The target is a CRP-like cAMP-activated global transcriptional regulator from Intestinimonas: MPLYEAPLPAKEAGLPQNVWQPLARGRRPTVYAPGQTIYAQGTEATRFYYILDGKAKAFLTSPSGDERVLTYYRQGDLMGEAAFFDGEQRVTSAVALTRCRIVDIDREEIRGIFAAQPQLAMDMLKYLAHKVRLLSGHVDDISFLAADRRVARFLLTLHAETGETLRCTQDEIGFAAGASRVTVSRILGEFSRQGWLRTGYRRLELLNPKALEQFALAE

The starting design is a minibinder of 65 residues: MSIAEIVARVLAEYRRTGDLDKAARVLVNNDNKFSDREIRQILRIMRPYFGGSFEVGYEVLRDQR

This is the structural model for those sequences.
Amino acid sequence: MPLYEAPLPAKEAGLPQNVWQPLARGRRPTVYAPGQTIYAQGTEATRFYYILDGKAKAFLTSPSGDERVLTYYRQGDLMGEAAFFDGEQRVTSAVALTRCRIVDIDREEIRGIFAAQPQLAMDMLKYLAHKVRLLSGHVDDISFLAADRRVARFLLTLHAETGETLRCTQDEIGFAAGASRVTVSRILGEFSRQGWLRTGYRRLELLNPKALEQFALAE
Amino acid sequence: MSIAEIVARVLAEYRRTGDLDKAARVLVNNDNKFSDREIRQILRIMRPYFGGSFEVGYEVLRDQR
């Protein structure tokens, strides 16, 4: 549930970066000072928010008063739309971290906006559907991901940015994947037997990144 | 310190705490060990895990320093 609060860049959902700008047309933003609450955990979600500028965060407060930051927001992000559209209470609190200009939209307003611009409603559905797909994939990873899939994903993420020779140790892989050193060694041995990589001193060479990727995506 | 090491430490801290602020502080506390290009690489590596949220957190915490 907290992952629904995380912003998704519009282009990751196949949408233009300025897709949400119609939410701001003809509307005066509310100015929030650094530290000012935007919405509070446990309250009714009667509106959602579009950030014109500034930065904010969402966090949970435990019964003991400990806070845990779930996500940060920046210019162009939606906030609080999930609880607003599903009619549930706020699961998180949100607070401005800098001076923010934010448009808030209630149910009557969004009905009018969608009626005038039906494509915006379709774009919102596409955005939310993509979030659902990401969450479903994440749940499958948590529920069924063996340590070997988590190791594979970490290596592929490094590969995408640092090339075919990865400068990492088995301890680092264990920290990243949440697996013991013994488990990591076993997994890397299997990947090596498959011909997908070769281990060396404080490094790995990916020999078949496509096969490793297919393994990481398979159930 | 390598890119793999800092990424692993960030992910481990997030797994331990569930707190993106604490995870981002791992990079903030070690960012002087990396070039600007390496910082951009690290932030891109974080995107599949956190979307753009980790980068925002890093920027906020760095600027408060």
């Amino acid at each position: 549930m907290p992952l629904y609060e995380a912003p998704l860049p519009a282009k990751e959902a196949g949408l233009p970066q300025n897709v949400w700008q119609p939410l701001a047309r003809g509307r005066r933003p509310t100015v929030y000072a650094p530290g000012q609450t935007i919405y509070a955990q446990g309250t009714e979600a009667t509106r959602f928010y579009y950030i014109l500028d500034g930065k904010a965060k969402a966090f949970l407060t435990s019964p003991s008063g400990d806070e845990r930051v779930l996500t940060y927001y920046r210019q162009g992000d939606l906030m609080g739309e999930a609880a607003f559209f599903d009619g549930e209470q706020r699961v998180t609190s949100a607070v401005a971290l800098t001076r923010c200009r934010i448009v808030d939209i209630d149910r009557e307003e969004i009905r009018g906006i969608f009626a005038a611009q039906p494509q915006l409603a379709m774009d919102m559905l596409k955005y939310l559907a993509h979030k659902v797909r990401l969450l479903s994939g994440h749940v499958d990873d948590i529920s069924f991901l063996a340590a070997d899939r988590r190791v594979a994903r970490f290596l592929l993420t490094l590969h995408a940015e640092t090339g075919e020779t990865l400068r990492c140790t088995q301890d680092e892989i264990g920290f990243a994947a949440g697996a013991s050193r013994v488990t990591v060694s076993r997994i890397l041995g299997e990947f090596s037997r498959q011909g997908w990589l070769r281990t060396g001193y404080r490094r790995l060479e990916l020999l078949n990144p496509k096969a490793l990727e297919q393994f990481a995506l398979a159930e | 310190m390598s890119i793999a090491e800092i990424v692993a430490r960030v992910l481990a801290e997030y797994r331990r705490t569930g707190d993106l602020d604490k995870a981002a502080r791992v990079l903030v506390n070690n960012d002087n060990k990396f070039s600007d290009r390496e910082i951009r690489q690290i932030l891109r590596i974080m995107r599949p895990y956190f979307g753009g949220s980790f980068e925002v957190g890093y920027e906020v915490l760095r600027d408060q320093r």

The site has two main parts. One is a largely helical patch of the target that includes T157, L158, E161, E172, F175 and A176, and it meets binder helices 1 and 3. The other is a set of target strands carrying K55 and the stretch from R68 to R74, which meets binder helices 2 and 4 and the loops leading into them.

All structures and changes in binding described here come from computation, not experiment. Each variant makes substitutions in the template, the best binder so far, and is compared with it.

What happens with D21W+S53K+G57L, spread over helix 2, a loop and helix 4? The variant ranks worse than the starting design. In the template, binder D21 hydrogen bonds to target Y72, binder S53 bonds to target T71 and the Y72 backbone, and binder G57 grazes that same tyrosine. The model cannot place the variant reliably, so there are no new contacts to compare, and no single substitution can take the blame.

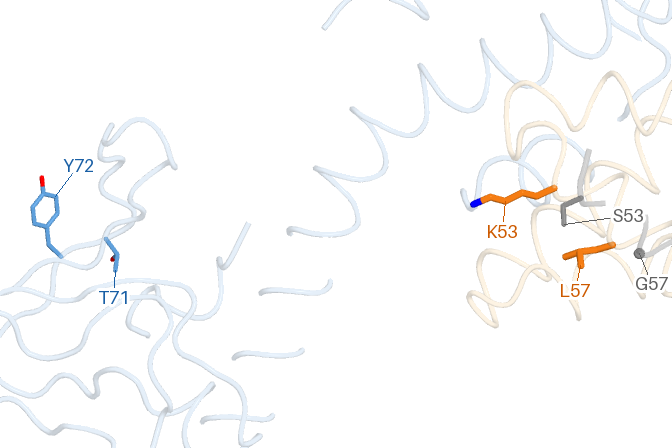
S53K and G57L beside target T71 and Y72, with old side chains in gray, new ones in orange and target residues in blue. Dashes in these pictures mark polar contacts in a single prediction; the text goes by what most predictions agree on, which may be fewer bonds.

How does E59L in helix 4 fare? It is predicted to be neutral, and the template stays. The glutamate forms a salt bridge with target K55, whereas the leucine finds no lasting partner. Elsewhere, the backbone of binder P48 gains a hydrogen bond to target R153. Either the salt bridge is worth little, as is common for exposed ion pairs, or the new bond offsets its loss.

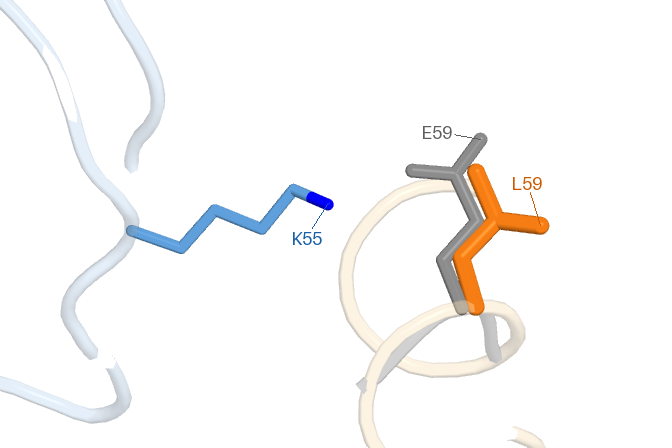
E59L shown with target K55.

What does L20Q+D21E do at the start of helix 2? The pair is predicted to bind better and becomes the template. Binder position 20 keeps its backbone hydrogen bond with target V69, but trades leucine's broad contact along target V69 to Y72 for glutamine's contact with L70 and a hydrogen bond to that residue's backbone. Binder E21 still rests against target V69, without the aspartate's bond to Y72. A strand's exposed backbone may favor a polar partner, although the two substitutions are not tested separately.

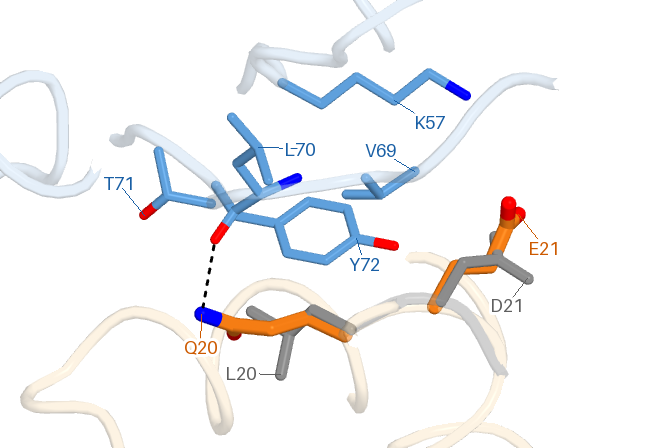
L20Q and D21E with target K57 and V69 through Y72.

Where does S2T+T17W+S53W land? It ranks better, and all three substitutions are carried forward. Binder positions 2 and 17 only skim the target, before and after. The visible change is in the loop before helix 4, where serine's hydrogen bonds give way to a tryptophan that lies against target P9, Y72, Y73 and R74 and hydrogen bonds to D77. An indole offers both a broad face and an NH donor, making it a plausible source of the gain. Other contacts change too, including a new salt bridge from binder E21 to target K57.

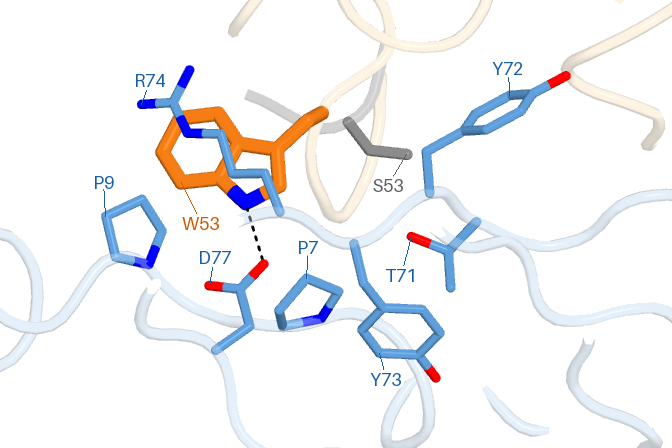
S53W among target P7, P9, T71 through R74, and D77.

What is the effect of E5Y in helix 1? The model finds it deleterious. Binder E5 sits close to target E172, so removing a negative charge might look helpful, and the tyrosine still touches that residue. However, binder I3 loses target T162 and binder W53 loses target Y72. These losses may outweigh any relief from repulsion.

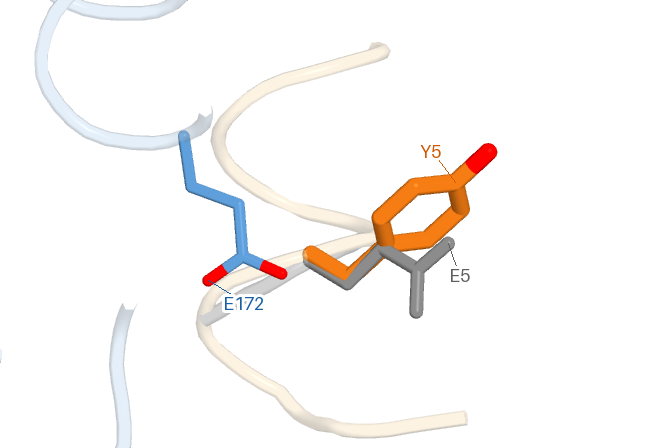
E5Y next to target E172.

And R15L, farther along the same helix? This variant is far less likely to bind, by the model, which finds no dependable placement for it. Despite lying near the positive charge of target R150, the arginine hydrogen bonds to the backbone of target A176 and rests on A177 and G178. A leucine side chain is shorter and cannot donate a hydrogen bond, which suggests that the arginine serves as a polar anchor.

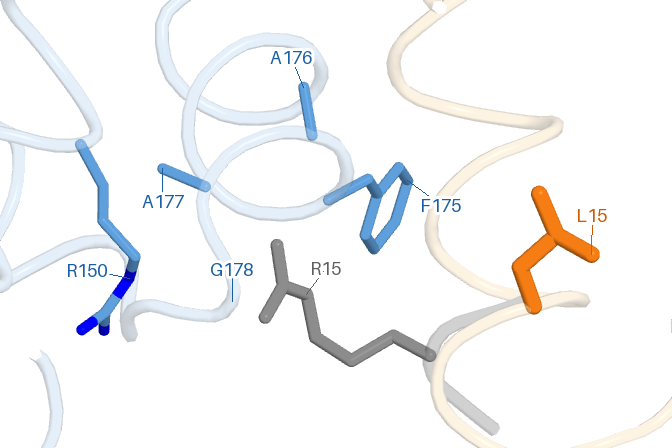
R15L laid onto the template's pose, with target R150 and F175 through G178.

How does the model judge Q20F+G51N? It ranks the pair far worse. Phenylalanine in helix 2 keeps the backbone pairing with target V69 and makes much the same contacts as the original leucine, but loses glutamine's bond to the target L70 backbone. In the binder loop, G51's backbone bond to target T71 is replaced by an asparagine bond to target H138. Both substitutions remove a hydrogen bond to the same strand, and either could be costly.

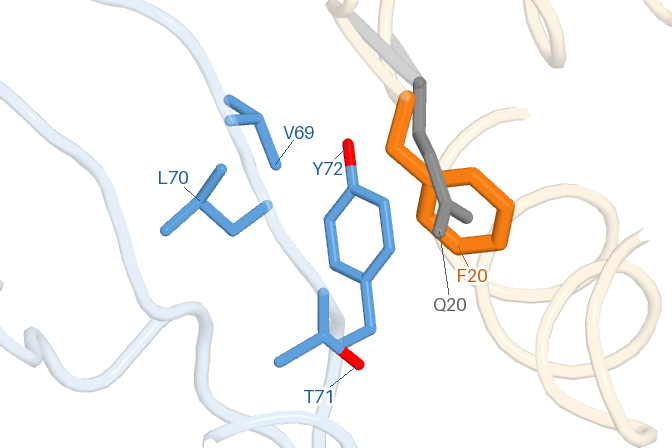
Q20F against target V69, L70, T71 and Y72.

What does G57L do on its own? Predicted binding becomes far worse. Glycine in helix 4 hardly reaches target Y72, while leucine presses against it. Meanwhile, binder D19 loses its packing with target R68 and V69, and binder R15 loses target A177. The added bulk seems to prop the binder away from its other contacts.

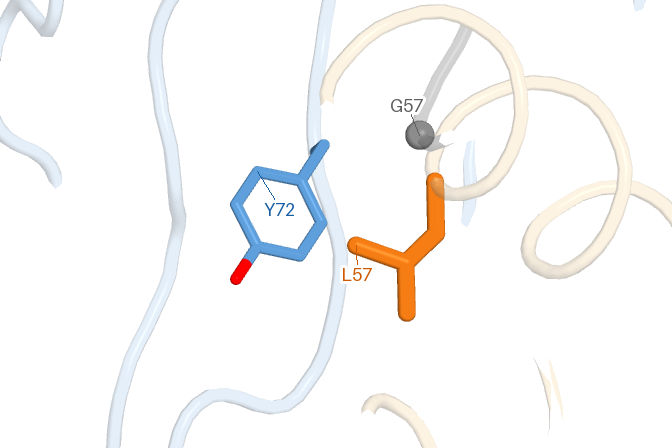
G57L beside target Y72.

What comes of W53V in the loop before helix 4? The variant is predicted to bind worse. Valine touches target T71 and Y72, but lacks the tryptophan's reach to P9, Y73 and R74 and cannot hydrogen bond to D77. Binder Q20 also loses its bond to the target L70 backbone. Because this substitution comes alone, it supports the idea that the tryptophan contributes to the earlier gain.

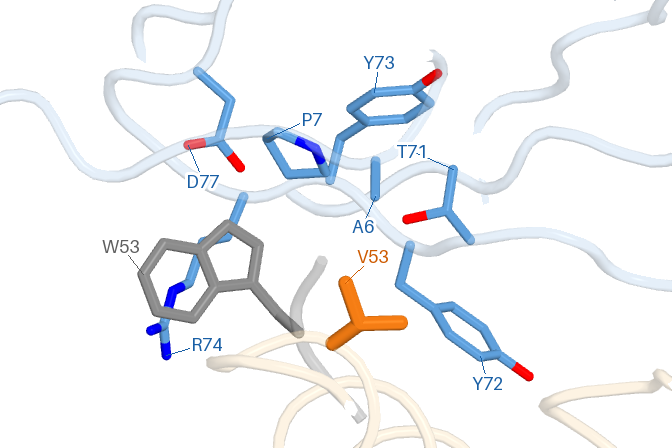
W53V with target A6, P7, T71 through R74, and D77.

How about D19N, in the loop before helix 2? It is predicted to be strongly deleterious. The asparagine keeps the aspartate's contacts with target R68 and V69 and even adds a hydrogen bond to the target E67 backbone, while binder I45 loses target L158. These contacts do not readily explain so large a drop. One possibility is that the negative charge matters beside the positive target R68.

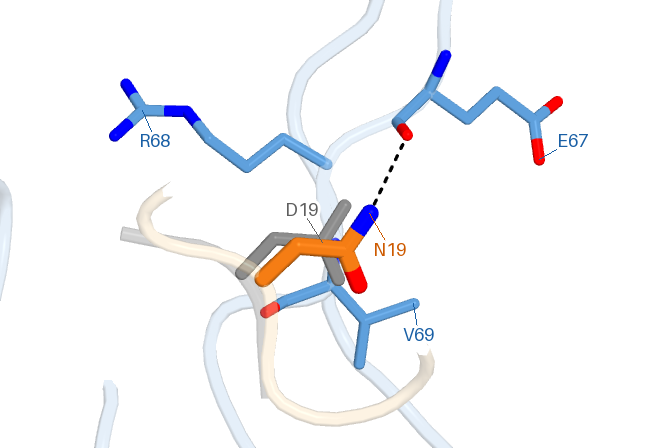
D19N near target E67, R68 and V69.

What follows from A4V+W53F? The combination ranks far worse. In helix 1, valine keeps alanine's contacts with target L158 and C168 and adds R167 and E172. In the loop, phenylalanine touches target P7, P9, R74 and D77, but gives up Y72, Y73 and the hydrogen bond to D77. The missing indole could be responsible, as could crowding by a branched residue that suits a helix less well than alanine.

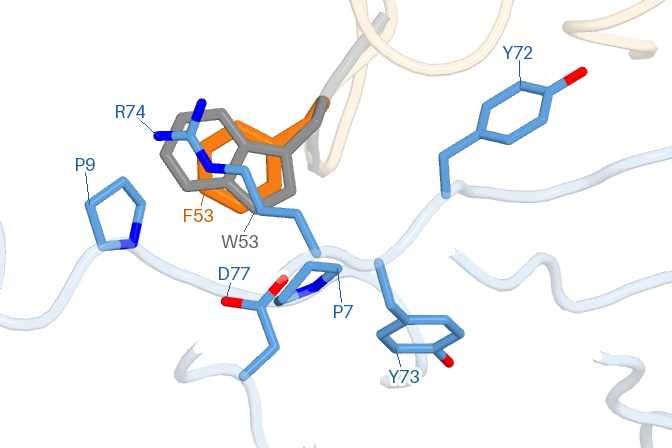
W53F among target P7, P9, Y72, Y73, R74 and D77.

How does helix 4 respond to E55I+V60N? The result is a design predicted to bind far worse. Binder E55 forms a salt bridge with target R74, which the isoleucine only brushes. At binder position 60, asparagine still meets target L97, but sets a polar amide against a hydrophobic side chain. Each looks like a poorer chemical match, though their effects cannot be separated.

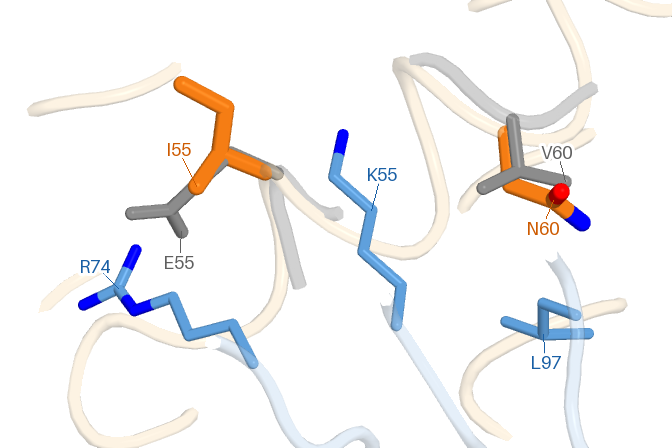
E55I and V60N with target K55, R74 and L97.

What about G52Y+E55W, in the loop and the helix that follows it? This pair also ranks far worse. Tyrosine reaches target P7, P9 and E12, while tryptophan contacts target Y4 and A6 and bonds to the Y4 backbone. In exchange, the salt bridge to target R74 disappears, binder G51 loses its bond to target T71, and binder W53 leaves target P9. New contacts with the target's N-terminal segment apparently fail to pay for those given up.

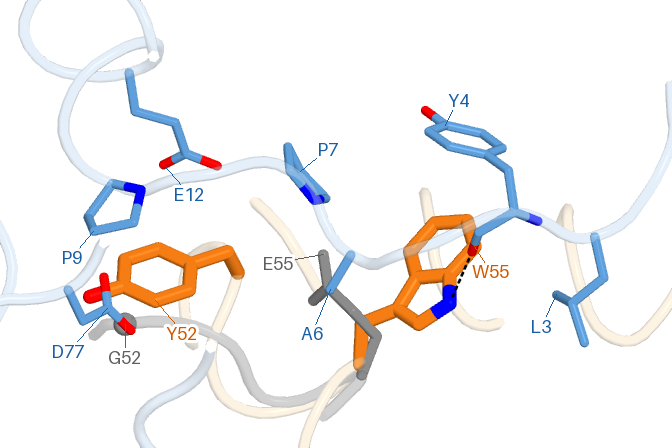
G52Y and E55W with target Y4, A6, P7, P9 and E12, the old binder laid onto the new pose.

Which way does A12D+Q41E+G52D go? By the model it is far less likely to bind, and its position on the target is uncertain. In the template, binder A12 in helix 1 rests on target F175, binder Q41 in helix 3 bonds to the target E161 backbone, and binder G52 lies lightly against target A6, P7, T71 and Y72. Carboxylates could be unwelcome beside an aromatic ring, near another acid or in a close-fitting loop, but these remain guesses.

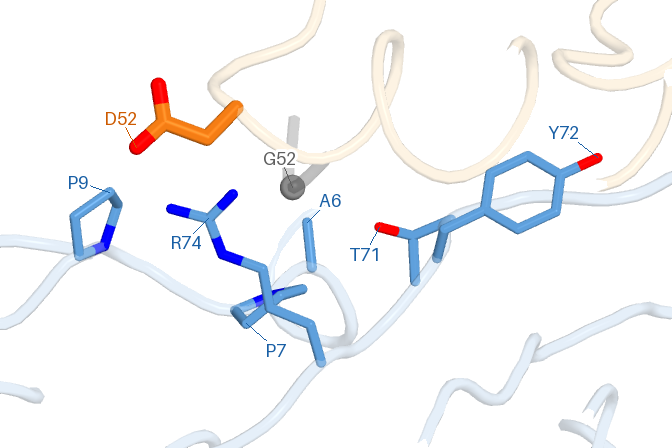
G52D laid onto the template's pose, with target A6, P7, P9, T71, Y72 and R74.

What does G18E do in the loop before helix 2? It is predicted to be beneficial and joins the template. Glycine offers target R68 a backbone hydrogen bond, whereas glutamate forms a salt bridge with that arginine and lies against both it and target M1. Together with the D19N result, this suggests that negative charge suits this binder loop.

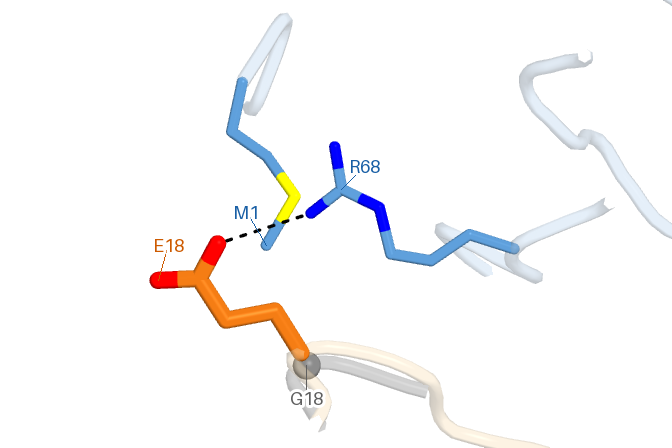
G18E beside target M1 and R68.

How does E5H+G57W compare? It ranks far worse, and the binder shifts on the target. Histidine in helix 1 hydrogen bonds to target E172, and tryptophan in helix 4 spreads over target L70, T71 and Y72. Yet binder E18 loses its salt bridge to target R68, and binder D19 loses its bond to the target V69 backbone. The resemblance to G57L points toward bulk at position 57, though the histidine may contribute.

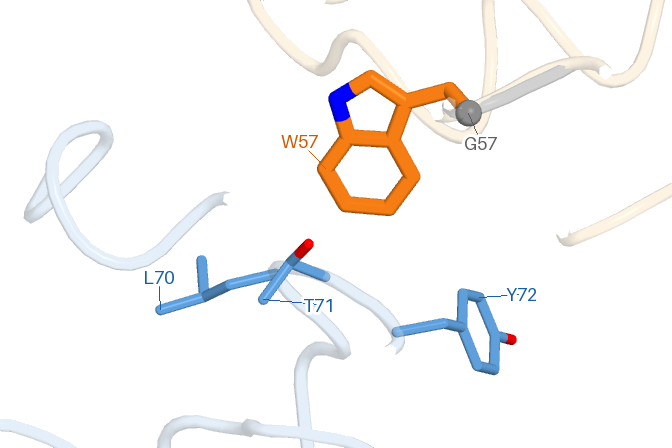
G57W with target L70, T71 and Y72, the old binder laid onto the new pose.

What happens with I45V+R47V+V56A, across helices 3 and 4? The set is predicted to be strongly deleterious. Binder position 45 keeps target T157 and E161 but loses L158, and position 56 keeps target R74 but loses K55 and Y72. Position 47 has only glancing contact either way. Binder Q20 and W53 also lose touch with target Y72, so the smaller side chains probably leave the interface too loosely filled.

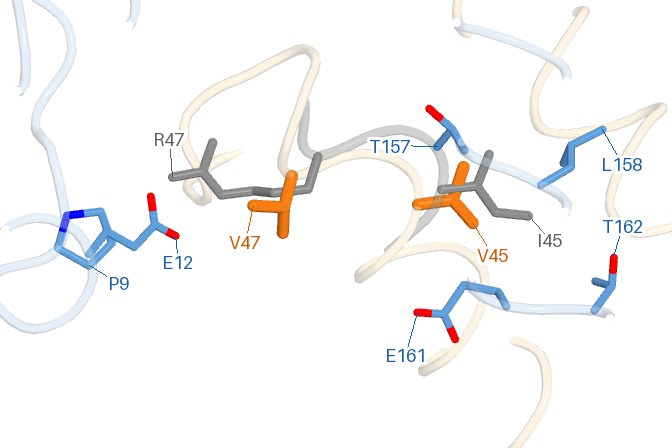
I45V and R47V with target P9, E12, T157, L158, E161 and T162.

The best design carries S2T+T17W+G18E+L20Q+D21E+S53W, has a confidently modelled interface and ranks far better than the start: MTIAEIVARVLAEYRRWEDQEKAARVLVNNDNKFSDREIRQILRIMRPYFGGWFEVGYEVLRDQR

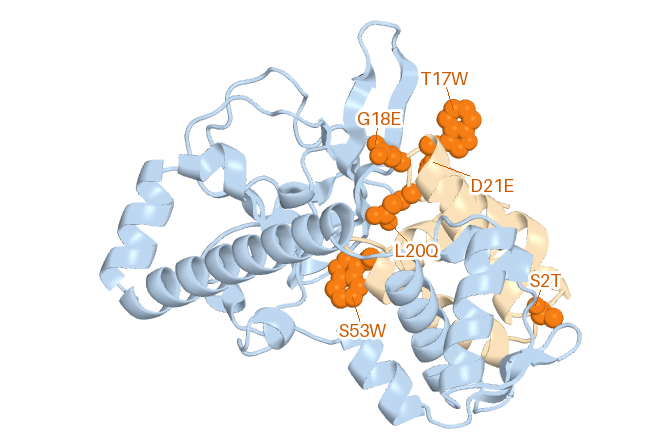
The whole final complex, with the target in pale blue, the binder in pale orange and side chains that differ from the start as orange spheres.

What does this target want from a binder? Along the target strand from R68 to Y72, the predictions favor a polar, acidic run at binder positions 18 to 21. Glutamate and aspartate sit beside target R68, glutamine bonds to the strand's backbone, and another glutamate pairs with target K57. At binder position 53 they favor tryptophan, which covers target P9 and Y72 to R74 while bonding to D77. On the helical patch, they favor arginine at binder position 15, reaching the backbone of target F175 and A176.

Less certainly, since the evidence comes from combined substitutions, the predictions favor keeping alanines at binder positions 4 and 12, hydrophobic side chains at 45, 56 and 60, an acid at 55 and glycines at 51 and 52. They argue against bulk at position 57, against neutralizing position 19, and against adding local contacts at the expense of the hydrogen bonds and salt bridges along the target strand.